Biochemist: The target is a TonB C-terminal domain-containing protein from Sphingomonas, and its site spans helices and an adjoining strand surface.

The target sequence is: MTLLTLLTLVQAMPLVPTPVPAAPPIARSPIDWAALPPLPYRRTPQPTTSMVNFVVTELRRNECPRPMPVMGRTQLQVDVAVLIGEDDLVRATIPRAIGCPTVEQYGAGLVVSFARGNLMPHFVKGGSWYRASLRFDWTE

The starting 67-residue minibinder is: SAADEMYEKTKAAVEELRKSNPEVADKLQKRLDRAKEFDWKEVDKENGEPQRYAFLIALYLHLFYLL

The two are predicted to dock like this:
């Protein structure tokens, strides 16, 4: 064992920040979705056709509530509460209940994917909660 | 695979939550089961990222927050 080995281990430890997200009070009570700031994407994502097809399939399969079509188009919004840590990584997701658990969870997965490498770093400080909203749009 | 490893981690987290909150654990189990049953090939082909893996990560992070 040498002093160089010990120095290597010490150098690795101090660079990792301790994730201490301030859990917002809303995590233990009903979430005030309108009060959450929007997740600051660098490039605003849009669902692809296959992502919309997943949603439509799950809505039909589970007989979930659907928005009423307007002029032959249906629009479904899925909201996700997202905790962003100091490293700009997603640390928690809480999808909004819309009566379709698999669609809710799929939306949370899409937010994790869309956020990777795609957040404005100057707007994300510490453990903060945001609202990520996804809009799925299709023709009936 | 990374998705299979994430599935097993998420399954373990559901079982840990079941000890303290079996009703919520049962609800989240249904989401985990769907991640295994769904055919992700079409979604993954159109998307540059594995959607099953992202789905499982989000579920794990949801579970981890609840623990």
């Amino acid at each position: 064992m040498t002093l160089l080995t010990l120095l290597t281990l010490v150098q690795a430890m101090p660079l990792v920040p301790t994730p201490v997200p301030a859990a917002p009070p809303i995590a233990r009570s009903p979430i005030d979705w309108a009060a959450l700031p929007p997740l600051p994407y660098r490039r605003t994502p849009q669902p692809t056709t296959s992502m919309v097809n997943f949603v439509v399939t799950e809505l039909r399969r589970n007989e979930c509530p659907r928005p009423m079509p307007v002029m032959g188009r249906t629009q479904l919004q899925v909201d996700v509460a997202v905790l962003i840590g100091e490293d700009d990584l997603v640390r928690a997701t809480i999808p909004r209940a819309i009566g379709c658990p698999t669609v809710e969870q799929y939306g949370a997965g899409l937010v994790v994917s869309f956020a990777r490498g795609n957040l404005m770093p100057h707007f994300v400080k510490g453990g903060s909660w945001y609202r990520a909203s996804l809009r799925f749009d299709w023709t009936e | 695979s990374a998705a299979d490893e994430m599935y097993e981690k998420t399954k373990a987290a559901v079982e840990e939550l079941r000890k303290s909150n079996p009703e919520v654990a049962d609800k989240l189990q249904k989401r985990l089961d769907r991640a295994k049953e769904f055919d992700w090939k079409e979604v993954d082909k159109e998307n540059g990222e594995p959607q099953r893996y992202a789905f499982l990560i989000a579920l794990y992070l949801h579970l981890f927050y609840l623990l």

Structural biologist: The binder's second helix and following loop face target residues S50 to R61, while its third helix runs past target Q105, Y106 and G109 toward A92 and I94. All structures and effects on binding here are computed by a model, not measured in a laboratory.

Biochemist: Binder L59, in the third helix, rests against target Q105. Is binding lower or higher after L59Y?

Structural biologist: Far lower, by prediction. No reliable bound arrangement emerges, perhaps because the tyrosine ring is too bulky for the leucine's space. The start remains the running best.

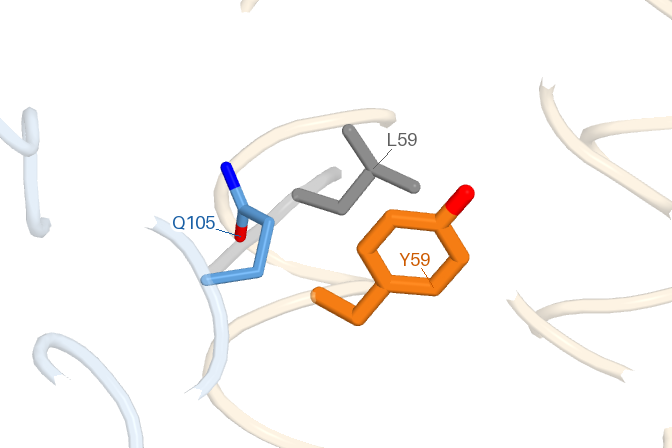
L59Y beside target Q105, with the old side chain gray, the new one orange and target residues blue. Only one of the repeated predictions is pictured each time, with dashes for its possible hydrogen bonds; the text counts only contacts that most of the models share.

Biochemist: W40, in the binder's loop, lies against target F54 and Y106. Does binding get worse or better with W40Y?

Structural biologist: Much worse, the model suggests, and it cannot place the binder with confidence. A smaller ring may cover those aromatic residues too poorly.

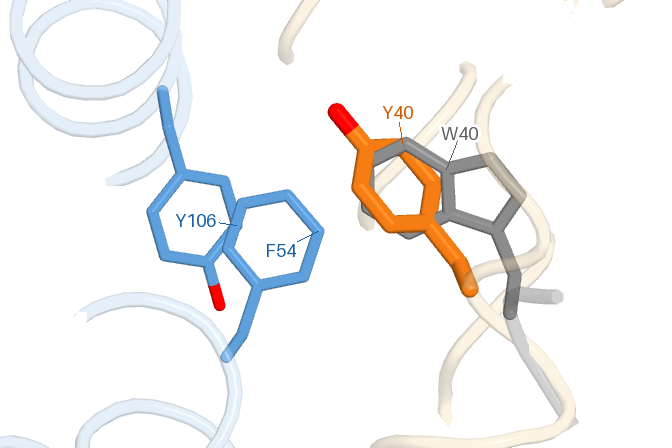
W40Y with target F54 and Y106.

Biochemist: Binder P50, early in the third helix, has no consistent target contact. Does P50D make the association less stable?

Structural biologist: No, the predicted association becomes far more stable. D50 makes no lasting contact either, but its neighbor Q51 now touches and hydrogen-bonds to target Y106. Aspartate suits the start of a helix and may help position Q51. This design becomes the running best.

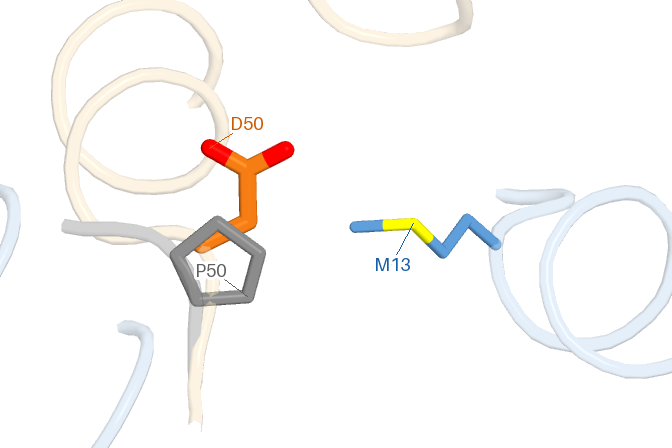
P50D with target M13.

Biochemist: Binder F55, in the same helix, leans on target Q105 and Y106. Is binding impaired by F55L?

Structural biologist: Yes, severely in the prediction, which finds no dependable pose. Leucine is still hydrophobic but probably cannot replace the ring's broad, flat face.

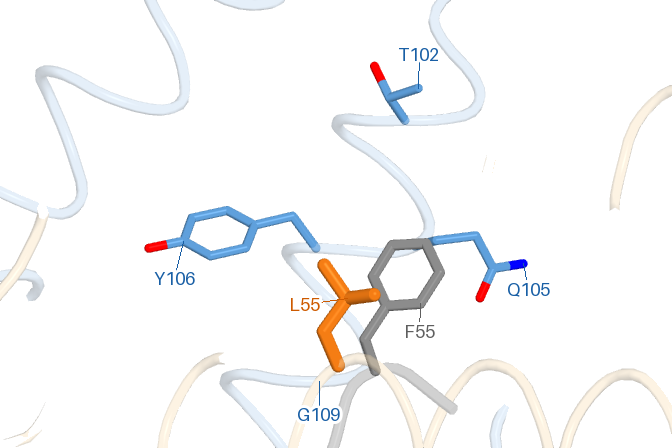
F55L with target T102, Q105, Y106 and G109.

Biochemist: R31, in the binder's second helix, touches target P101, hydrogen-bonds to Q105 and forms a salt bridge with E104. Is binding preserved, improved or reduced following R31E?

Structural biologist: Predicted binding is greatly reduced, and the binder's placement becomes uncertain. The new negative charge plausibly repels target E104.

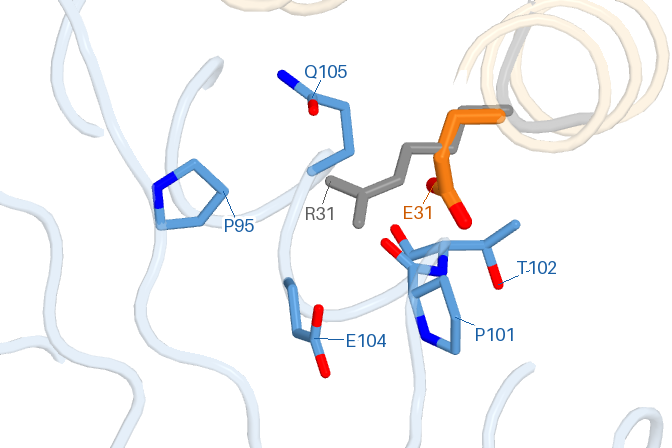
R31E overlaid on the earlier pose, with target P101, E104 and Q105.

Biochemist: Binder A54, in the third helix, sits against target G109. Is binding lower or higher after A54N?

Structural biologist: Much lower in the model, with no convincing complex. Alanine facing glycine lets helices approach closely, likely leaving no room for asparagine.

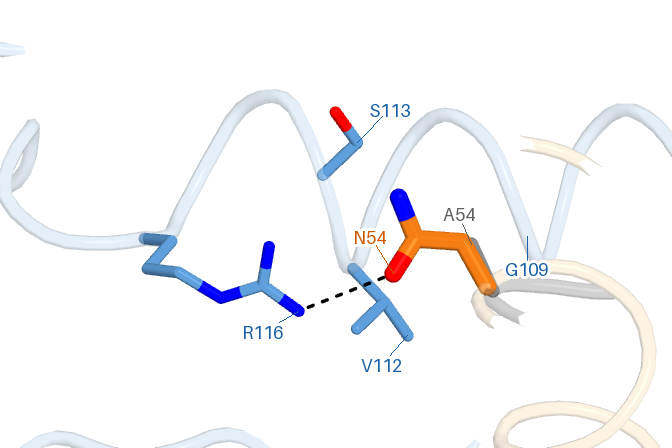
A54N with target G109, V112, S113 and R116.

Biochemist: Next door, binder Y53 has no regular partner on the target. Does binding get worse or better with Y53F?

Structural biologist: Most likely neither, by prediction. Phenylalanine finds no partner either, so the hydroxyl seems dispensable. The running best keeps Y53.

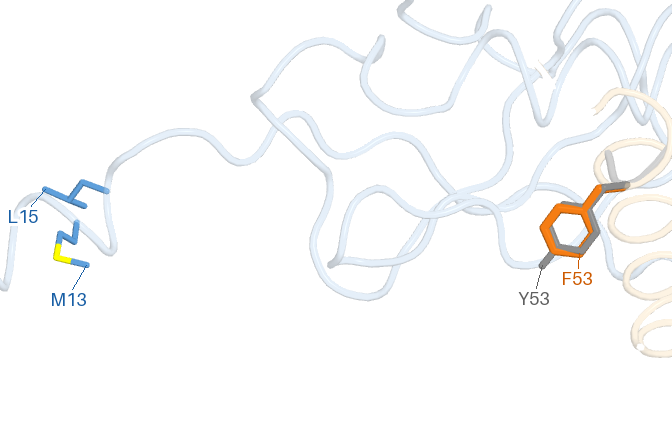
Y53F with target M13 and L15.

Biochemist: In the running best, loop residue N47 hydrogen-bonds to target T48 and S50 and touches M51. Does N47M make the association less stable?

Structural biologist: Yes, the modelled association is far less stable. Methionine keeps only the M51 contact, and the binder shifts, its V43 leaving target S50 and its E49 losing a hydrogen bond to target S113. The amide's hydrogen bonds may have steadied the loop.

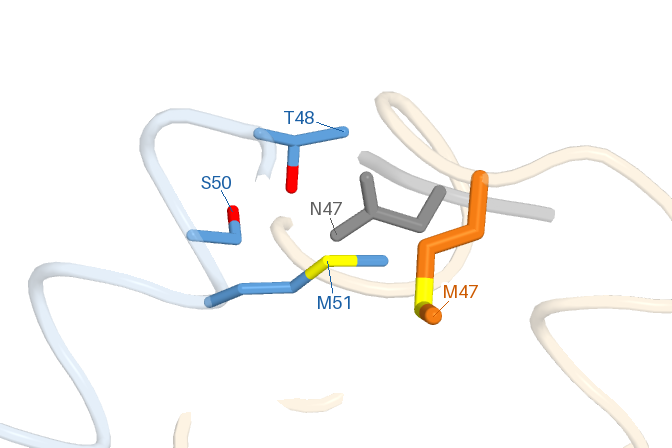
N47M with target T48, S50 and M51.

Biochemist: Binder I57, in the third helix, only grazes target V112. Is binding impaired by I57W?

Structural biologist: No, it is predicted to be preserved. Tryptophan settles against V112 and binder Y65 reaches target I26, but binder H62 leaves target P95. These changes may cancel, and I57 stays.

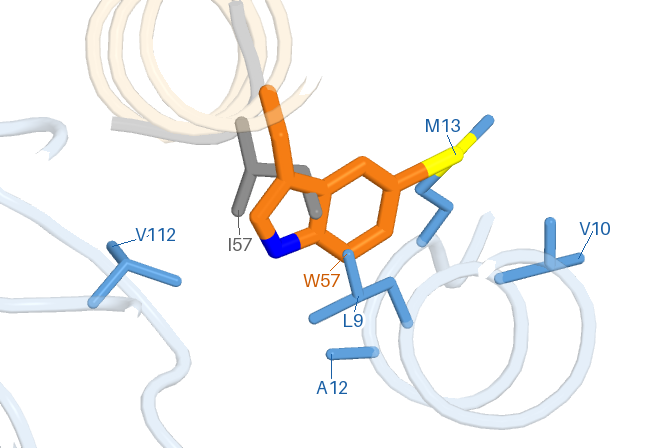
I57W with target V10, M13 and V112.

Biochemist: Near the binder's end, Y65 lies on target A92, I94 and W129 and hydrogen-bonds to the A27 backbone. Is binding preserved, improved or reduced following Y65W?

Structural biologist: Preserved, as computed. Tryptophan covers the same patch and trades the hydrogen bond for contact with target A23 and I26, apparently an even exchange. Y65 stays.

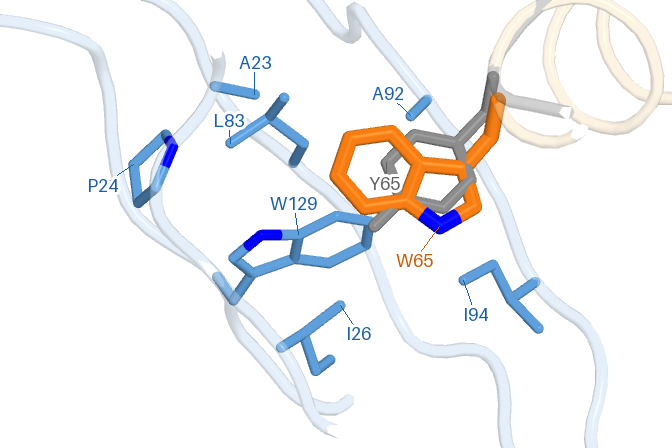
Y65W with target A23, I26, A92, I94 and W129.

Biochemist: Back at binder W40, against target F54 and Y106, is binding lower or higher after W40V?

Structural biologist: Predicted binding is far lower, without a trustworthy pose. Since tyrosine also falls short, the position seems to need tryptophan's large ring system.

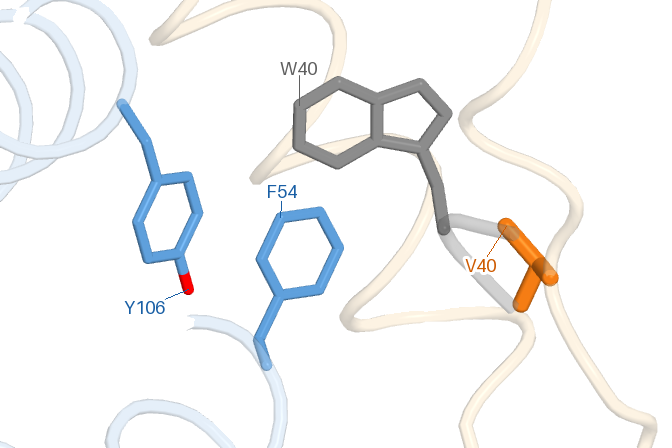
W40V overlaid on the earlier pose, with target F54 and Y106.

Biochemist: Binder F64, late in the third helix, makes no sustained target contact. Does binding get worse or better with F64R?

Structural biologist: Better, the model indicates. Arginine also stays off the target, while binder H62 moves from target P95 to I94. The contacts do not clearly explain the gain. F64R joins P50D in the running best.

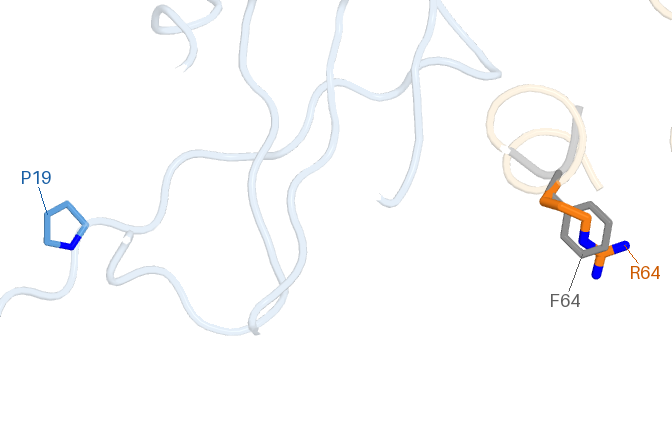
F64R with target P19.

Biochemist: F38, in the binder's loop, contacts target F54 and E58. Does F38I make the association less stable?

Structural biologist: No, it is expected to become more stable. Isoleucine keeps the F54 contact. Binder V43 moves from target S50 and M51 onto F54, which binder W40 leaves, and binder D44 hydrogen-bonds to S50. The smaller side chain may let the loop seat better. F38I is carried forward too.

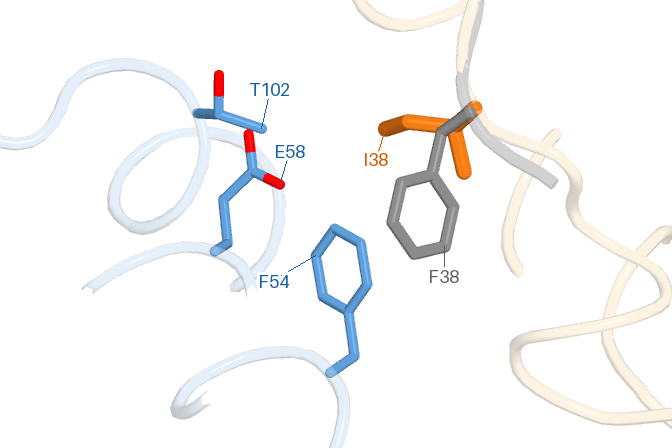
F38I with target F54, E58 and T102.

Biochemist: Binder R64 has no steady partner across the interface. Is binding impaired by R64I?

Structural biologist: No, predicted binding holds. Isoleucine has none either, though binder Y65 now rests on target A27. The earlier gain may therefore owe more to removing phenylalanine than to adding charge. R64 stays.

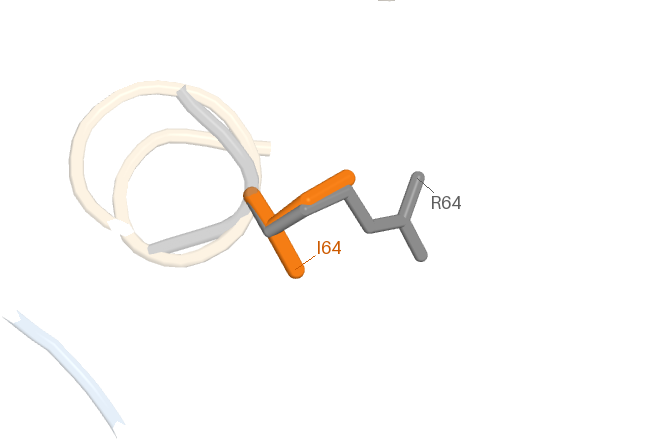
R64I, with no target residue near enough to draw.

Biochemist: Binder H62, in the third helix, touches target I94. Is binding preserved, improved or reduced following H62Y?

Structural biologist: Preserved in the model. Tyrosine adds target I26 and P95, and binder Y65 gains a backbone hydrogen bond with target R28. Extra contact here apparently adds little, so H62 stays.

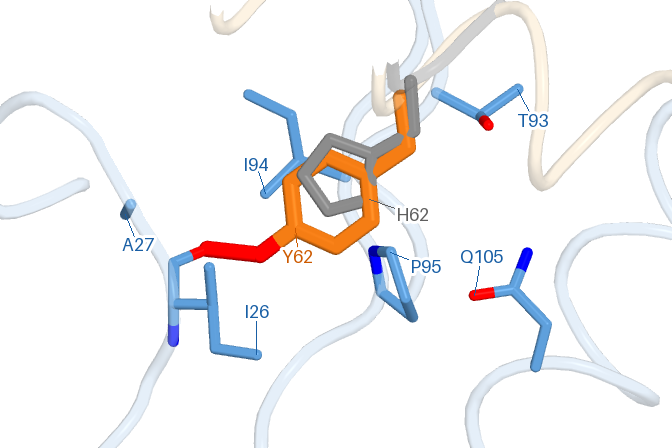
H62Y with target I26, I94 and P95.

Biochemist: Binder A54 still sits against target G109. Is binding lower or higher after A54G?

Structural biologist: Neither; the prediction is essentially the same. Glycine just brushes target G109 and S113, and binder Q51 picks up target L110. Smallness seems to matter more than the methyl group. The running best keeps A54.

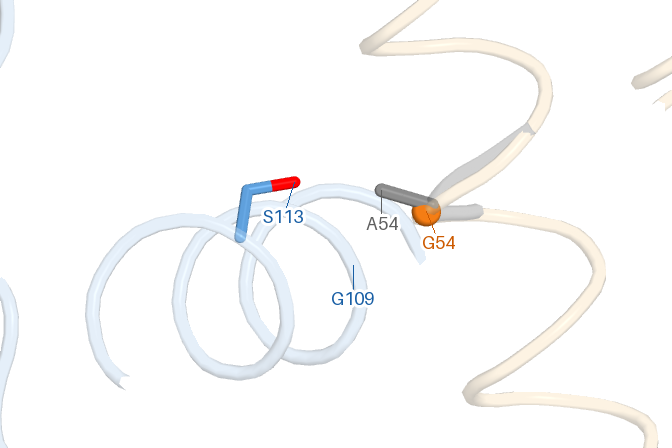
A54G with target G109 and S113.

Biochemist: Binder R31 still engages target P101, E104 and Q105. Does binding get worse or better with R31Q?

Structural biologist: Most likely neither, as modelled. Glutamine loses the salt bridge but still touches P101 and Q105 and hydrogen-bonds to target T102, while binder H62 leaves target I94. The new hydrogen bonds may compensate for the lost charge pair. R31 stays.

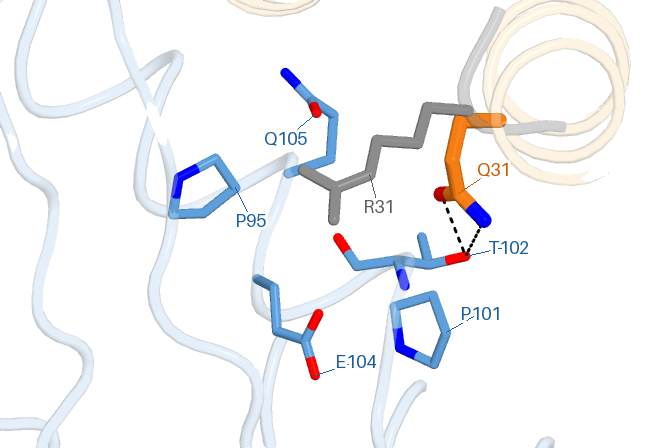
R31Q with target P101, T102, E104 and Q105.

Biochemist: From that same arginine and its contacts, does R31W make the association less stable?

Structural biologist: Yes, far less stable by prediction. Tryptophan retains only target P101, and binder H62 again leaves target I94. Since glutamine tolerates that second change, the missing polar contacts or the ring's bulk are likelier causes.

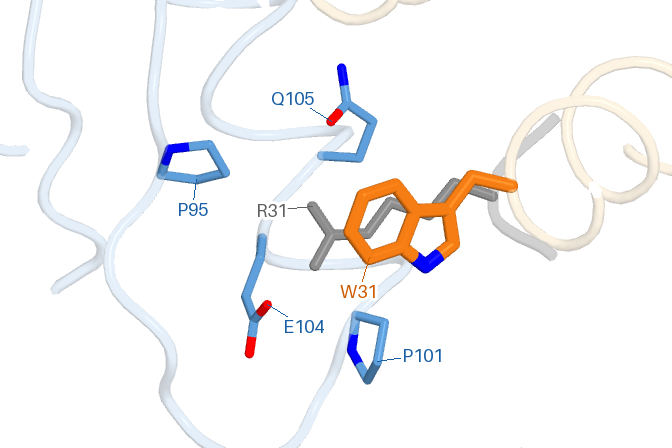
R31W with target P95, P101, E104 and Q105.

Biochemist: Returning to binder H62, on target I94, is binding impaired by H62F?

Structural biologist: No, computed binding is preserved. Phenylalanine touches target I94 and P95, while binder Y65 loses target A92. The position seems to accept various rings, and H62 stays.

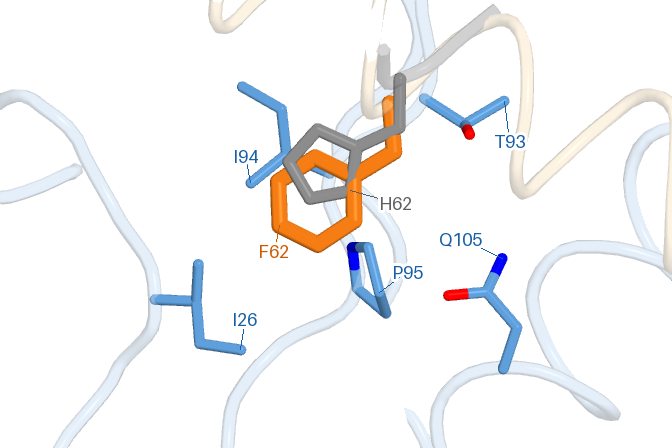
H62F with target I26, I94 and P95.

Biochemist: Which design is best overall?

Structural biologist: F38I/P50D/F64R, which is predicted to bind far better than the start, with a confidently modelled interface.

Its sequence is: SAADEMYEKTKAAVEELRKSNPEVADKLQKRLDRAKEIDWKEVDKENGEDQRYAFLIALYLHLRYLL

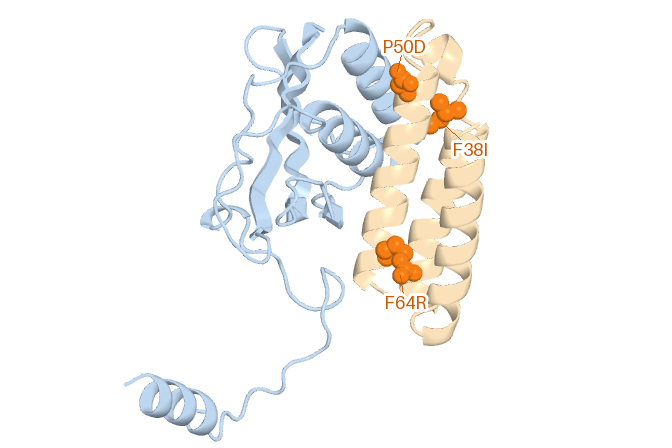
The whole complex, with the target pale blue, the binder pale orange and the F38I/P50D/F64R side chains as orange spheres.

Biochemist: What does this target want from a binder?

Structural biologist: The predictions favor a close fit around target Q105, Y106 and G109, supplied by binder W40, F55, L59 and a tiny residue, alanine or glycine, at 54. They favor a hydrogen-bonding arginine or glutamine at binder position 31, asparagine at 47, and isoleucine over phenylalanine at 38, facing target F54. Away from direct contact, they prefer aspartate to proline at binder position 50, and arginine or isoleucine to phenylalanine at 64.

Binder positions 53, 57, 62 and 65 accept the aromatic replacements tried without clear benefit. The changes to avoid, by these predictions, are smaller side chains at 40 or 55, larger ones at 54 or 59, methionine at 47, and negative charge or a bulky ring at 31.